Q: The target is the CENPB-type helix-turn-helix domain of human Tigger transposable element-derived protein 2: KRKSMKSSTYEELDRVMIEWFNQQKTDGIPVSGTICAKQAKFFFDALGMEGDFNASSGWLTRFKQRHGIPKAA

The starting binder is a nanobody, numbered sequentially along its chain: DVQLVESGGGLVQAGGSLRLSCAASGFTIRNSLTYWGRQAPGKGREWVSGISKGDKGTAYASSVKGRFTISRDNAKNTLYLQMNNLKPEDTALYYCAKLSDRRGSGFYWGQGTQVTVSS

Folding the sequences together gives this model.
């Protein structure tokens, strides 16, 4: 068994962020790492997720890598 | 069919209050992550507030925190946004949104209700 599997909550965050990101792309709105982090925090709070969210979270780093989101201009 | 219909907008003086409503049909609002967004003229959409399914959490944009309160009435299947201490920069088309249950289908949006705050 894998430990630390509270993955259903992060799966919801990942899904809403993917849908948001795809809408930004369709609308031609660039997504910086700062914008991505701000939006992820918003959805984290809206989902009622427990724990402390910060821009250095492993999930956020992997999300940015998966979608080619630059770290800084 | 999912439908979101906003109401309660209008013209209000700075410092005033409004309560916006979003009547939902085609889904159960308690079971959905739902949001208020706004779009001012010449600007992109801003995510204003959100509320989890099952009342687990809420989120607010920093520009409205402490002034706006999101809530819902599950019996009426309606989402609310109480807006207090309104400022001219709050002037925008306000709309509610729901994440589609189907992957890749994005968000459902209402048509919006106009809020205009005069100085």
């Amino acid at each position: 068994k894998r430990k630390s599997m509270k993955s259903s909550t992060y799966e919801e965050l990942d899904r809403v962020m993917i849908e948001w990101f795809n809408q930004q792309k369709t609308d031609g709105i660039p997504v910086s790492g700062t914008i991505c982090a701000k939006q992820a925090k918003f959805f984290f709070d809206a989902l009622g997720m427990e724990g402390d969210f910060n821009a250095s979270s492993g999930w956020l780093t992997r999300f940015k890598q998966r979608h080619g989101i630059p770290k800084a201009a | 069919d999912v439908q979101l219909v906003e109401s309660g907008g209008g013209l209000v003086q700075a410092g005033g209050s409004l309560r916006l409503s979003c009547a939902a049909s085609g889904f159960t609002i308690r079971n959905s992550l739902t949001y208020w967004g706004r779009q001012a003229p010449g600007k992109g959409r801003e995510w204003v507030s959100g509320i989890s399914k099952g009342d687990k959490g809420t989120a607010y944009a920093s520009s409205v925190k402490g002034r706006f309160t999101i809530s819902r009435d599950n019996a009426k299947n309606t989402l609310y946004l109480q807006m207090n201490n309104l400022k001219p920069e709050d002037t925008a088309l306000y709309y509610c949104a729901k994440l589609s249950d189907r992957r890749g289908s994005g968000f459902y949006w209402g048509q919006g209700t106009q809020v205009t705050v005069s100085s």

How does it sit?

A: It lies across the target's helices. Binder Leu33, Tyr35, Trp47 and Ala59 cover a largely hydrophobic patch including target Phe42, Phe43, Ala46 and Leu47. In the binder's CDR2 loop, Ser52 and Lys53 make polar contacts with target Ala46 and Glu12. CDR3 rests along target Arg15, Val16, Glu19 and Trp20. Every structure and binding effect described here is computed, not measured.

Q: Round one edits the binder with Leu33→Phe + Ala59→Lys. What happens?

A: Leu33 in CDR1 contacts target Ala46 and Leu47; Ala59 in CDR2 sits against target Phe42, Asp45 and Ala46. The variant is predicted to bind far more weakly than the start, which remains the reference, meaning the best design so far. No reliable pose emerges, but either larger side chain could crowd this patch.

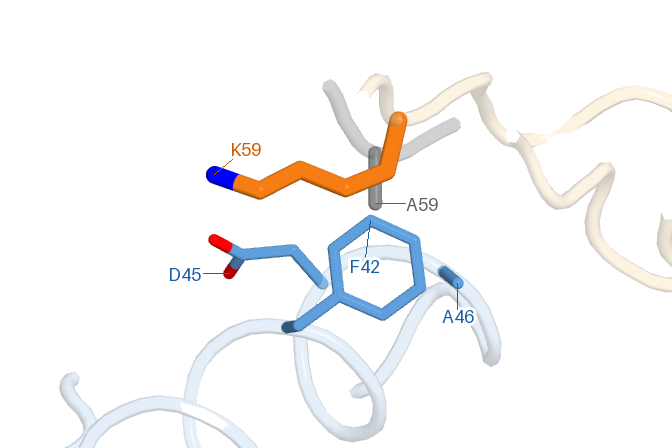
Ala59→Lys beside target Phe42, Asp45 and Ala46, with the old side chain gray, the new orange and target residues blue. Throughout, dashed lines are the polar contacts of just the one model drawn; some don't hold up in repeat predictions, and the text doesn't count them.

Q: What about Arg30→Gly + Leu99→Pro?

A: Arg30 in CDR1 has no steady partner, while Leu99 in CDR3 rests on target Arg15, Val16 and Glu19. This pair underperforms in silico. Pro99 only grazes Arg15 and Val16, and contacts shift elsewhere, with binder Tyr35 leaving target Phe42 and Phe43. Proline probably cannot fill leucine's space.

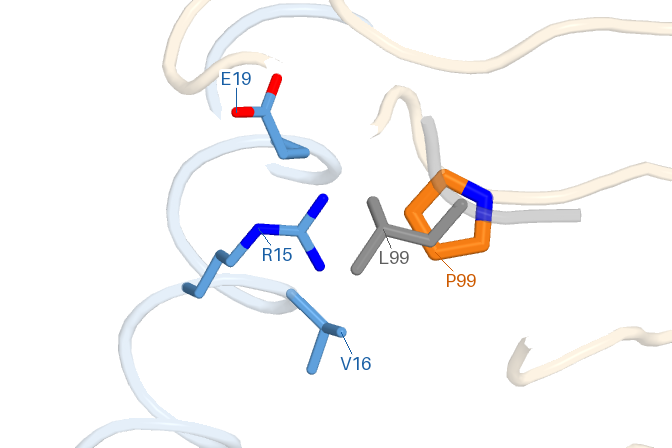
Leu99→Pro beside target Arg15, Val16 and Glu19.

Q: And Leu99→Gln + Phe107→Glu?

A: Both CDR3 residues contact target Val16 and Glu19, with Phe107 also reaching target Trp20. Predicted binding is weaker, and the pose is uncertain. Polar replacements likely cover valine and tryptophan poorly, and Glu19 may repel the new glutamate.

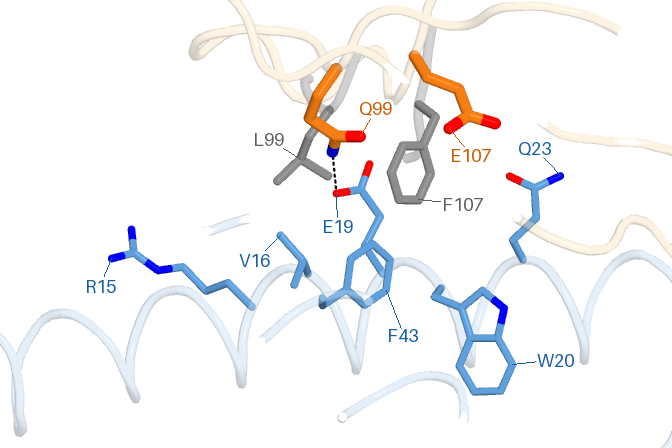
Leu99→Gln + Phe107→Glu near target Val16, Glu19 and Trp20.

Q: How does Leu33→Thr + Lys56→Gly + Ser100→Pro fare?

A: Leu33 meets target Ala46 and Leu47, Lys56 in CDR2 brushes target Gly48, and Ser100 in CDR3 makes a backbone hydrogen bond to target Arg15. The design underperforms the reference in silico. Without a dependable pose, the cause is unclear, though proline could constrain CDR3 awkwardly.

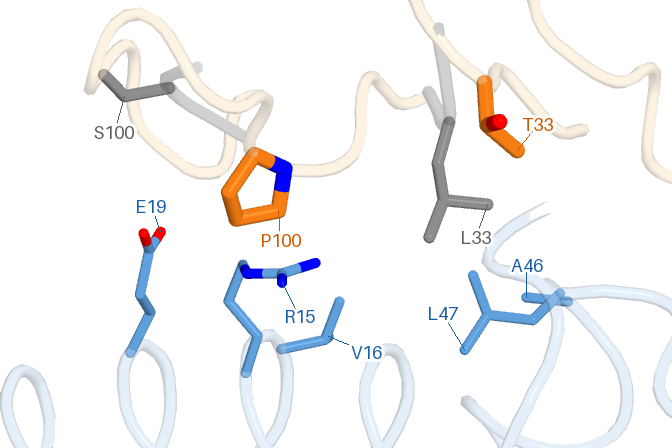
Leu33→Thr + Ser100→Pro with target Arg15, Ala46 and Leu47.

Q: What comes of Ser100→Glu + Arg102→Asp + Gly106→Tyr?

A: These CDR3 residues hydrogen-bond through their backbones, the first two to target Arg15 and Gly106 to target Glu19. The variant is predicted to bind more weakly and has no clear placement. Acids near arginine might seem attractive, but these edits may disturb the loop shape that presents those backbone groups.

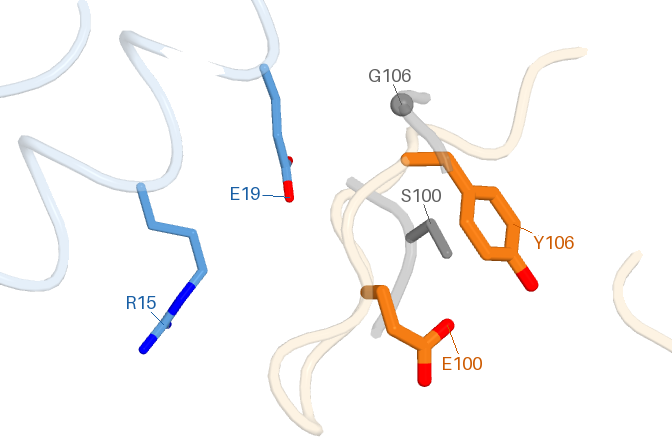
Gly106→Tyr + Ser100→Glu near target Arg15 and Glu19.

Q: Round six is Asp55→Gly + Lys56→Gly. What follows?

A: In CDR2, Asp55 has no lasting target contact, and Lys56 only skims target Gly48. This design is predicted to bind more tightly and becomes the reference. Neither glycine engages the target, and binder Leu33 loses target Ala46, so the contacts do not explain the gain. Glycine's backbone freedom may ease the turn.

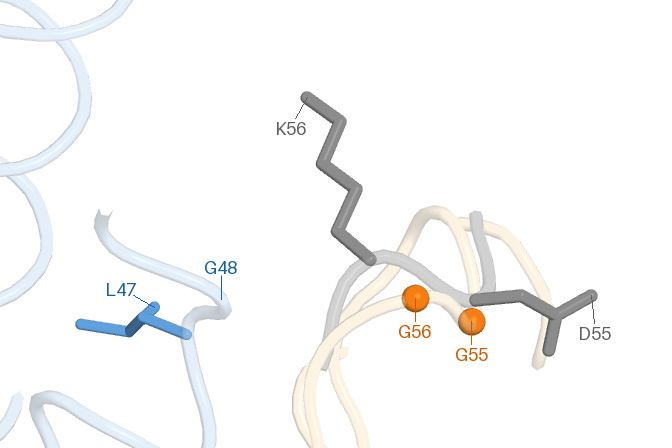
Asp55→Gly + Lys56→Gly near target Leu47 and Gly48.

Q: What about Gly57→Ser + Gly104→Tyr + Gly106→Arg?

A: Gly57 in CDR2 lightly touches target Asp45, Ala46 and Gly48; the two CDR3 glycines bond through their backbones to target Glu19. In silico, the combination underperforms by a wide margin. Its pose is unreliable, but added side chains may obstruct either loop's close approach.

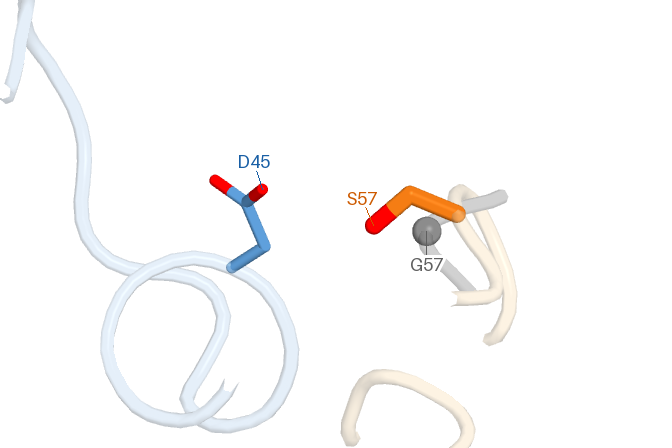
Gly57→Ser near target Asp45, with the old binder laid onto the new pose.

Q: And Ser32→Tyr + Arg103→Pro + Ser105→Asp?

A: Ser32 in CDR1 has no steady partner. In CDR3, Arg103 lies against target Arg15 and Ser105 grazes target Glu19. The prediction is weaker binding. Tyr32 stays unengaged, while Pro103 and Asp105 only brush Glu19. Binder Leu33 regains target Ala46, but Ser52 loses its contacts and Lys53 its salt bridge. Repulsion between Asp105 and Glu19 might shift the binder.

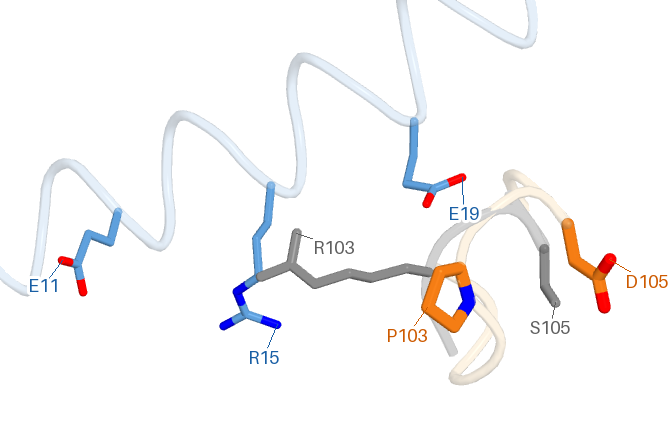
Arg103→Pro + Ser105→Asp with target Glu11, Arg15 and Glu19.

Q: What does Ser52→Tyr + Gly106→His do?

A: Ser52 shares a backbone hydrogen bond with target Ala46 and touches target Leu47; Gly106 bonds to target Glu19. The variant is predicted to bind far more weakly, with no trustworthy pose. Each design replacing Gly106 has lacked one, suggesting little tolerance for a side chain there, although that edit never comes alone.

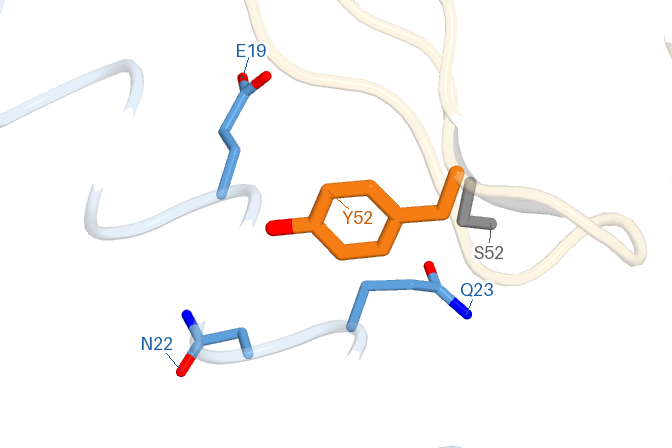
Ser52→Tyr near target Glu19, Asn22 and Gln23, with the old binder laid onto the new pose.

Q: How about Leu33→Thr + Thr34→Met?

A: Leu33 now contacts just target Leu47, and its CDR1 neighbour Thr34 has no steady partner. The pair outperforms in silico and is carried forward. Thr33 reaches both target Ala46 and Leu47, binder Tyr35 gains Ala46, and binder Phe107 gains target Phe43. The smaller threonine may let these rings settle closer, or Met34, which stays off the target, may help from within the nanobody.

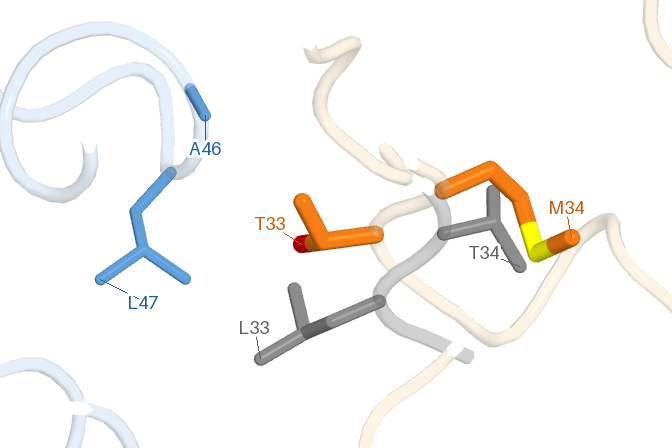
Leu33→Thr + Thr34→Met beside target Ala46 and Leu47.

Q: Round eleven is Thr33→Leu + Ser100→Pro. How does it compare?

A: Thr33 sits on target Ala46 and Leu47, and Ser100 bonds to target Arg15. Modelled binding is far weaker. Leu33 keeps only Leu47, and although Pro100 retains the backbone bond, binder Leu99 loses Arg15 and Ser52 loses its contacts. New contacts elsewhere suggest the binder sits differently, and either edit could be responsible.

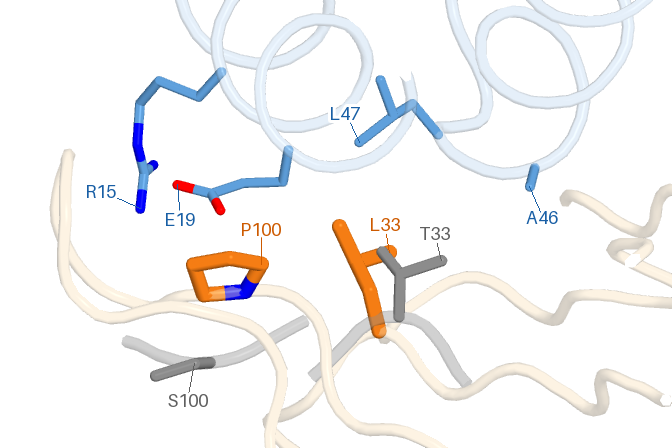
Thr33→Leu + Ser100→Pro with target Arg15, Glu19, Ala46 and Leu47.

Q: What about Ile29→Phe + Ser32→Tyr + Arg103→Pro?

A: Neither CDR1 residue steadily touches the target, while Arg103 leans on target Arg15. This design slightly outperforms the reference in silico and replaces it. The new aromatic rings find no steady partner and Pro103 merely grazes target Glu19, leaving the gain unexplained by contacts. Round eight shares two of these edits, which casts suspicion on its Asp105, though the designs differ elsewhere too.

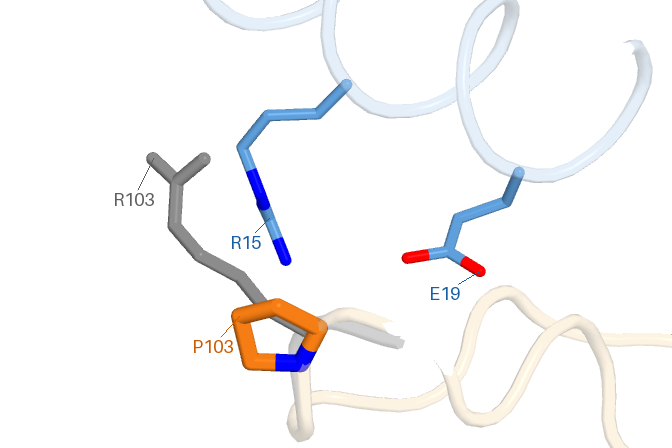
Arg103→Pro near target Arg15 and Glu19.

Q: And Lys53→Arg + Thr58→Lys?

A: In CDR2, Lys53 forms a salt bridge with target Glu12, and Thr58 skims target Asp45 and Ala46. Predicted binding is essentially unchanged, so the reference stays. Arg53 preserves the charge and the bridge. Lys58 adds a backbone hydrogen bond with Asp45, perhaps offset as binder Thr33 loses target Leu47 and binder Phe107 loses target Glu19.

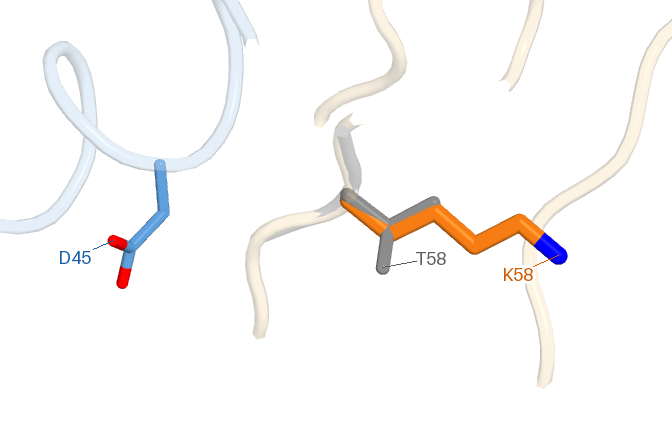
Thr58→Lys beside target Asp45.

Q: What happens with Ser52→Phe + Thr58→Arg + Gly104→Arg?

A: Ser52 and Gly104 make backbone bonds to target Ala46 and Glu19 respectively; Thr58 brushes target Asp45 and Ala46. The variant is predicted to bind more weakly. Yet both bonds survive, Phe52 contacts target Leu47 and Gly48, and Arg58 still grazes Asp45. The contacts offer no clear explanation; the added bulk may strain the loops.

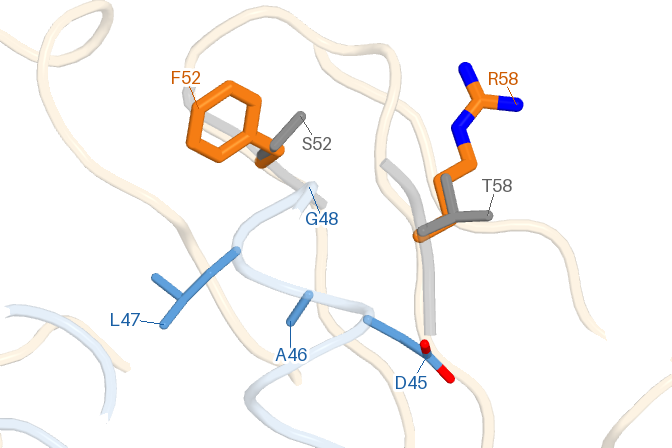
Ser52→Phe + Thr58→Arg beside target Asp45, Ala46, Leu47 and Gly48.

Q: How does Thr58→Trp + Leu99→Asp + Asp101→Tyr fare?

A: Thr58 skims target Asp45 and Ala46. In CDR3, Leu99 covers target Arg15, Val16 and Glu19, and Asp101 just reaches Arg15. This design underperforms heavily in silico. Trp58 bonds to the Asp45 backbone, Asp99 forms a salt bridge with Arg15, and Tyr101 lies against that arginine, but binder Lys53 loses its bridge to target Glu12. Burying a charge against Val16 plausibly costs more than the new contacts repay.

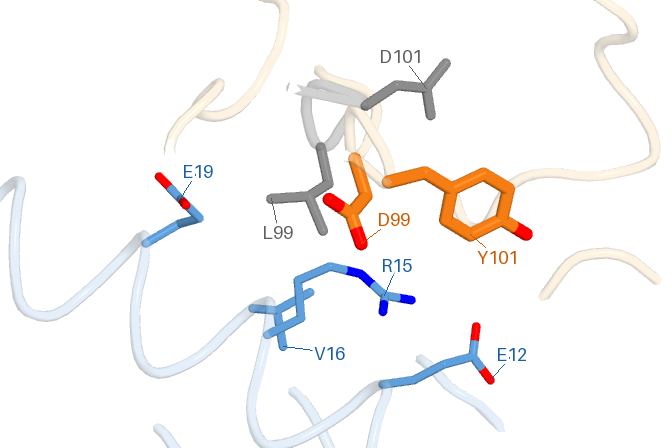
Leu99→Asp + Asp101→Tyr with target Glu12, Arg15, Val16 and Glu19.

Q: Which design is best overall?

A: The one from round twelve, predicted to bind far more tightly than the start, with a confidently modelled interface. It carries Ile29→Phe + Ser32→Tyr + Leu33→Thr + Thr34→Met + Asp55→Gly + Lys56→Gly + Arg103→Pro.

Its sequence is: DVQLVESGGGLVQAGGSLRLSCAASGFTFRNYTMYWGRQAPGKGREWVSGISKGGGGTAYASSVKGRFTISRDNAKNTLYLQMNNLKPEDTALYYCAKLSDRPGSGFYWGQGTQVTVSS

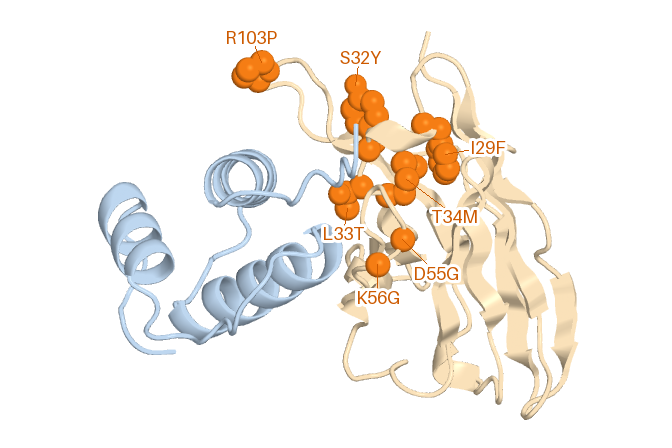
The final complex, with the target pale blue, the binder pale orange and side chains that differ from the start as orange spheres.

Q: What does this target want from a binder?

A: The predictions favor hydrophobic cover: binder Leu99 and Phe107 around target Val16 and Trp20, and the aromatic Tyr35 and Trp47, neither ever varied, over target Phe42 and Phe43. Near target Ala46 and Leu47, they favor compact binder residues, namely Thr33 (paired with Met34), Ser52 and Ala59. They also favor a positive charge at binder position 53 for target Glu12, glycines at 55 and 56, and keeping Gly104 and Gly106, whose backbones meet target Glu19.

They disfavor proline at binder position 99 or 100, polar replacements at 99 and 107, and extra bulk at the small contact positions. Because the edits come in groups, these preferences for individual positions remain inferences.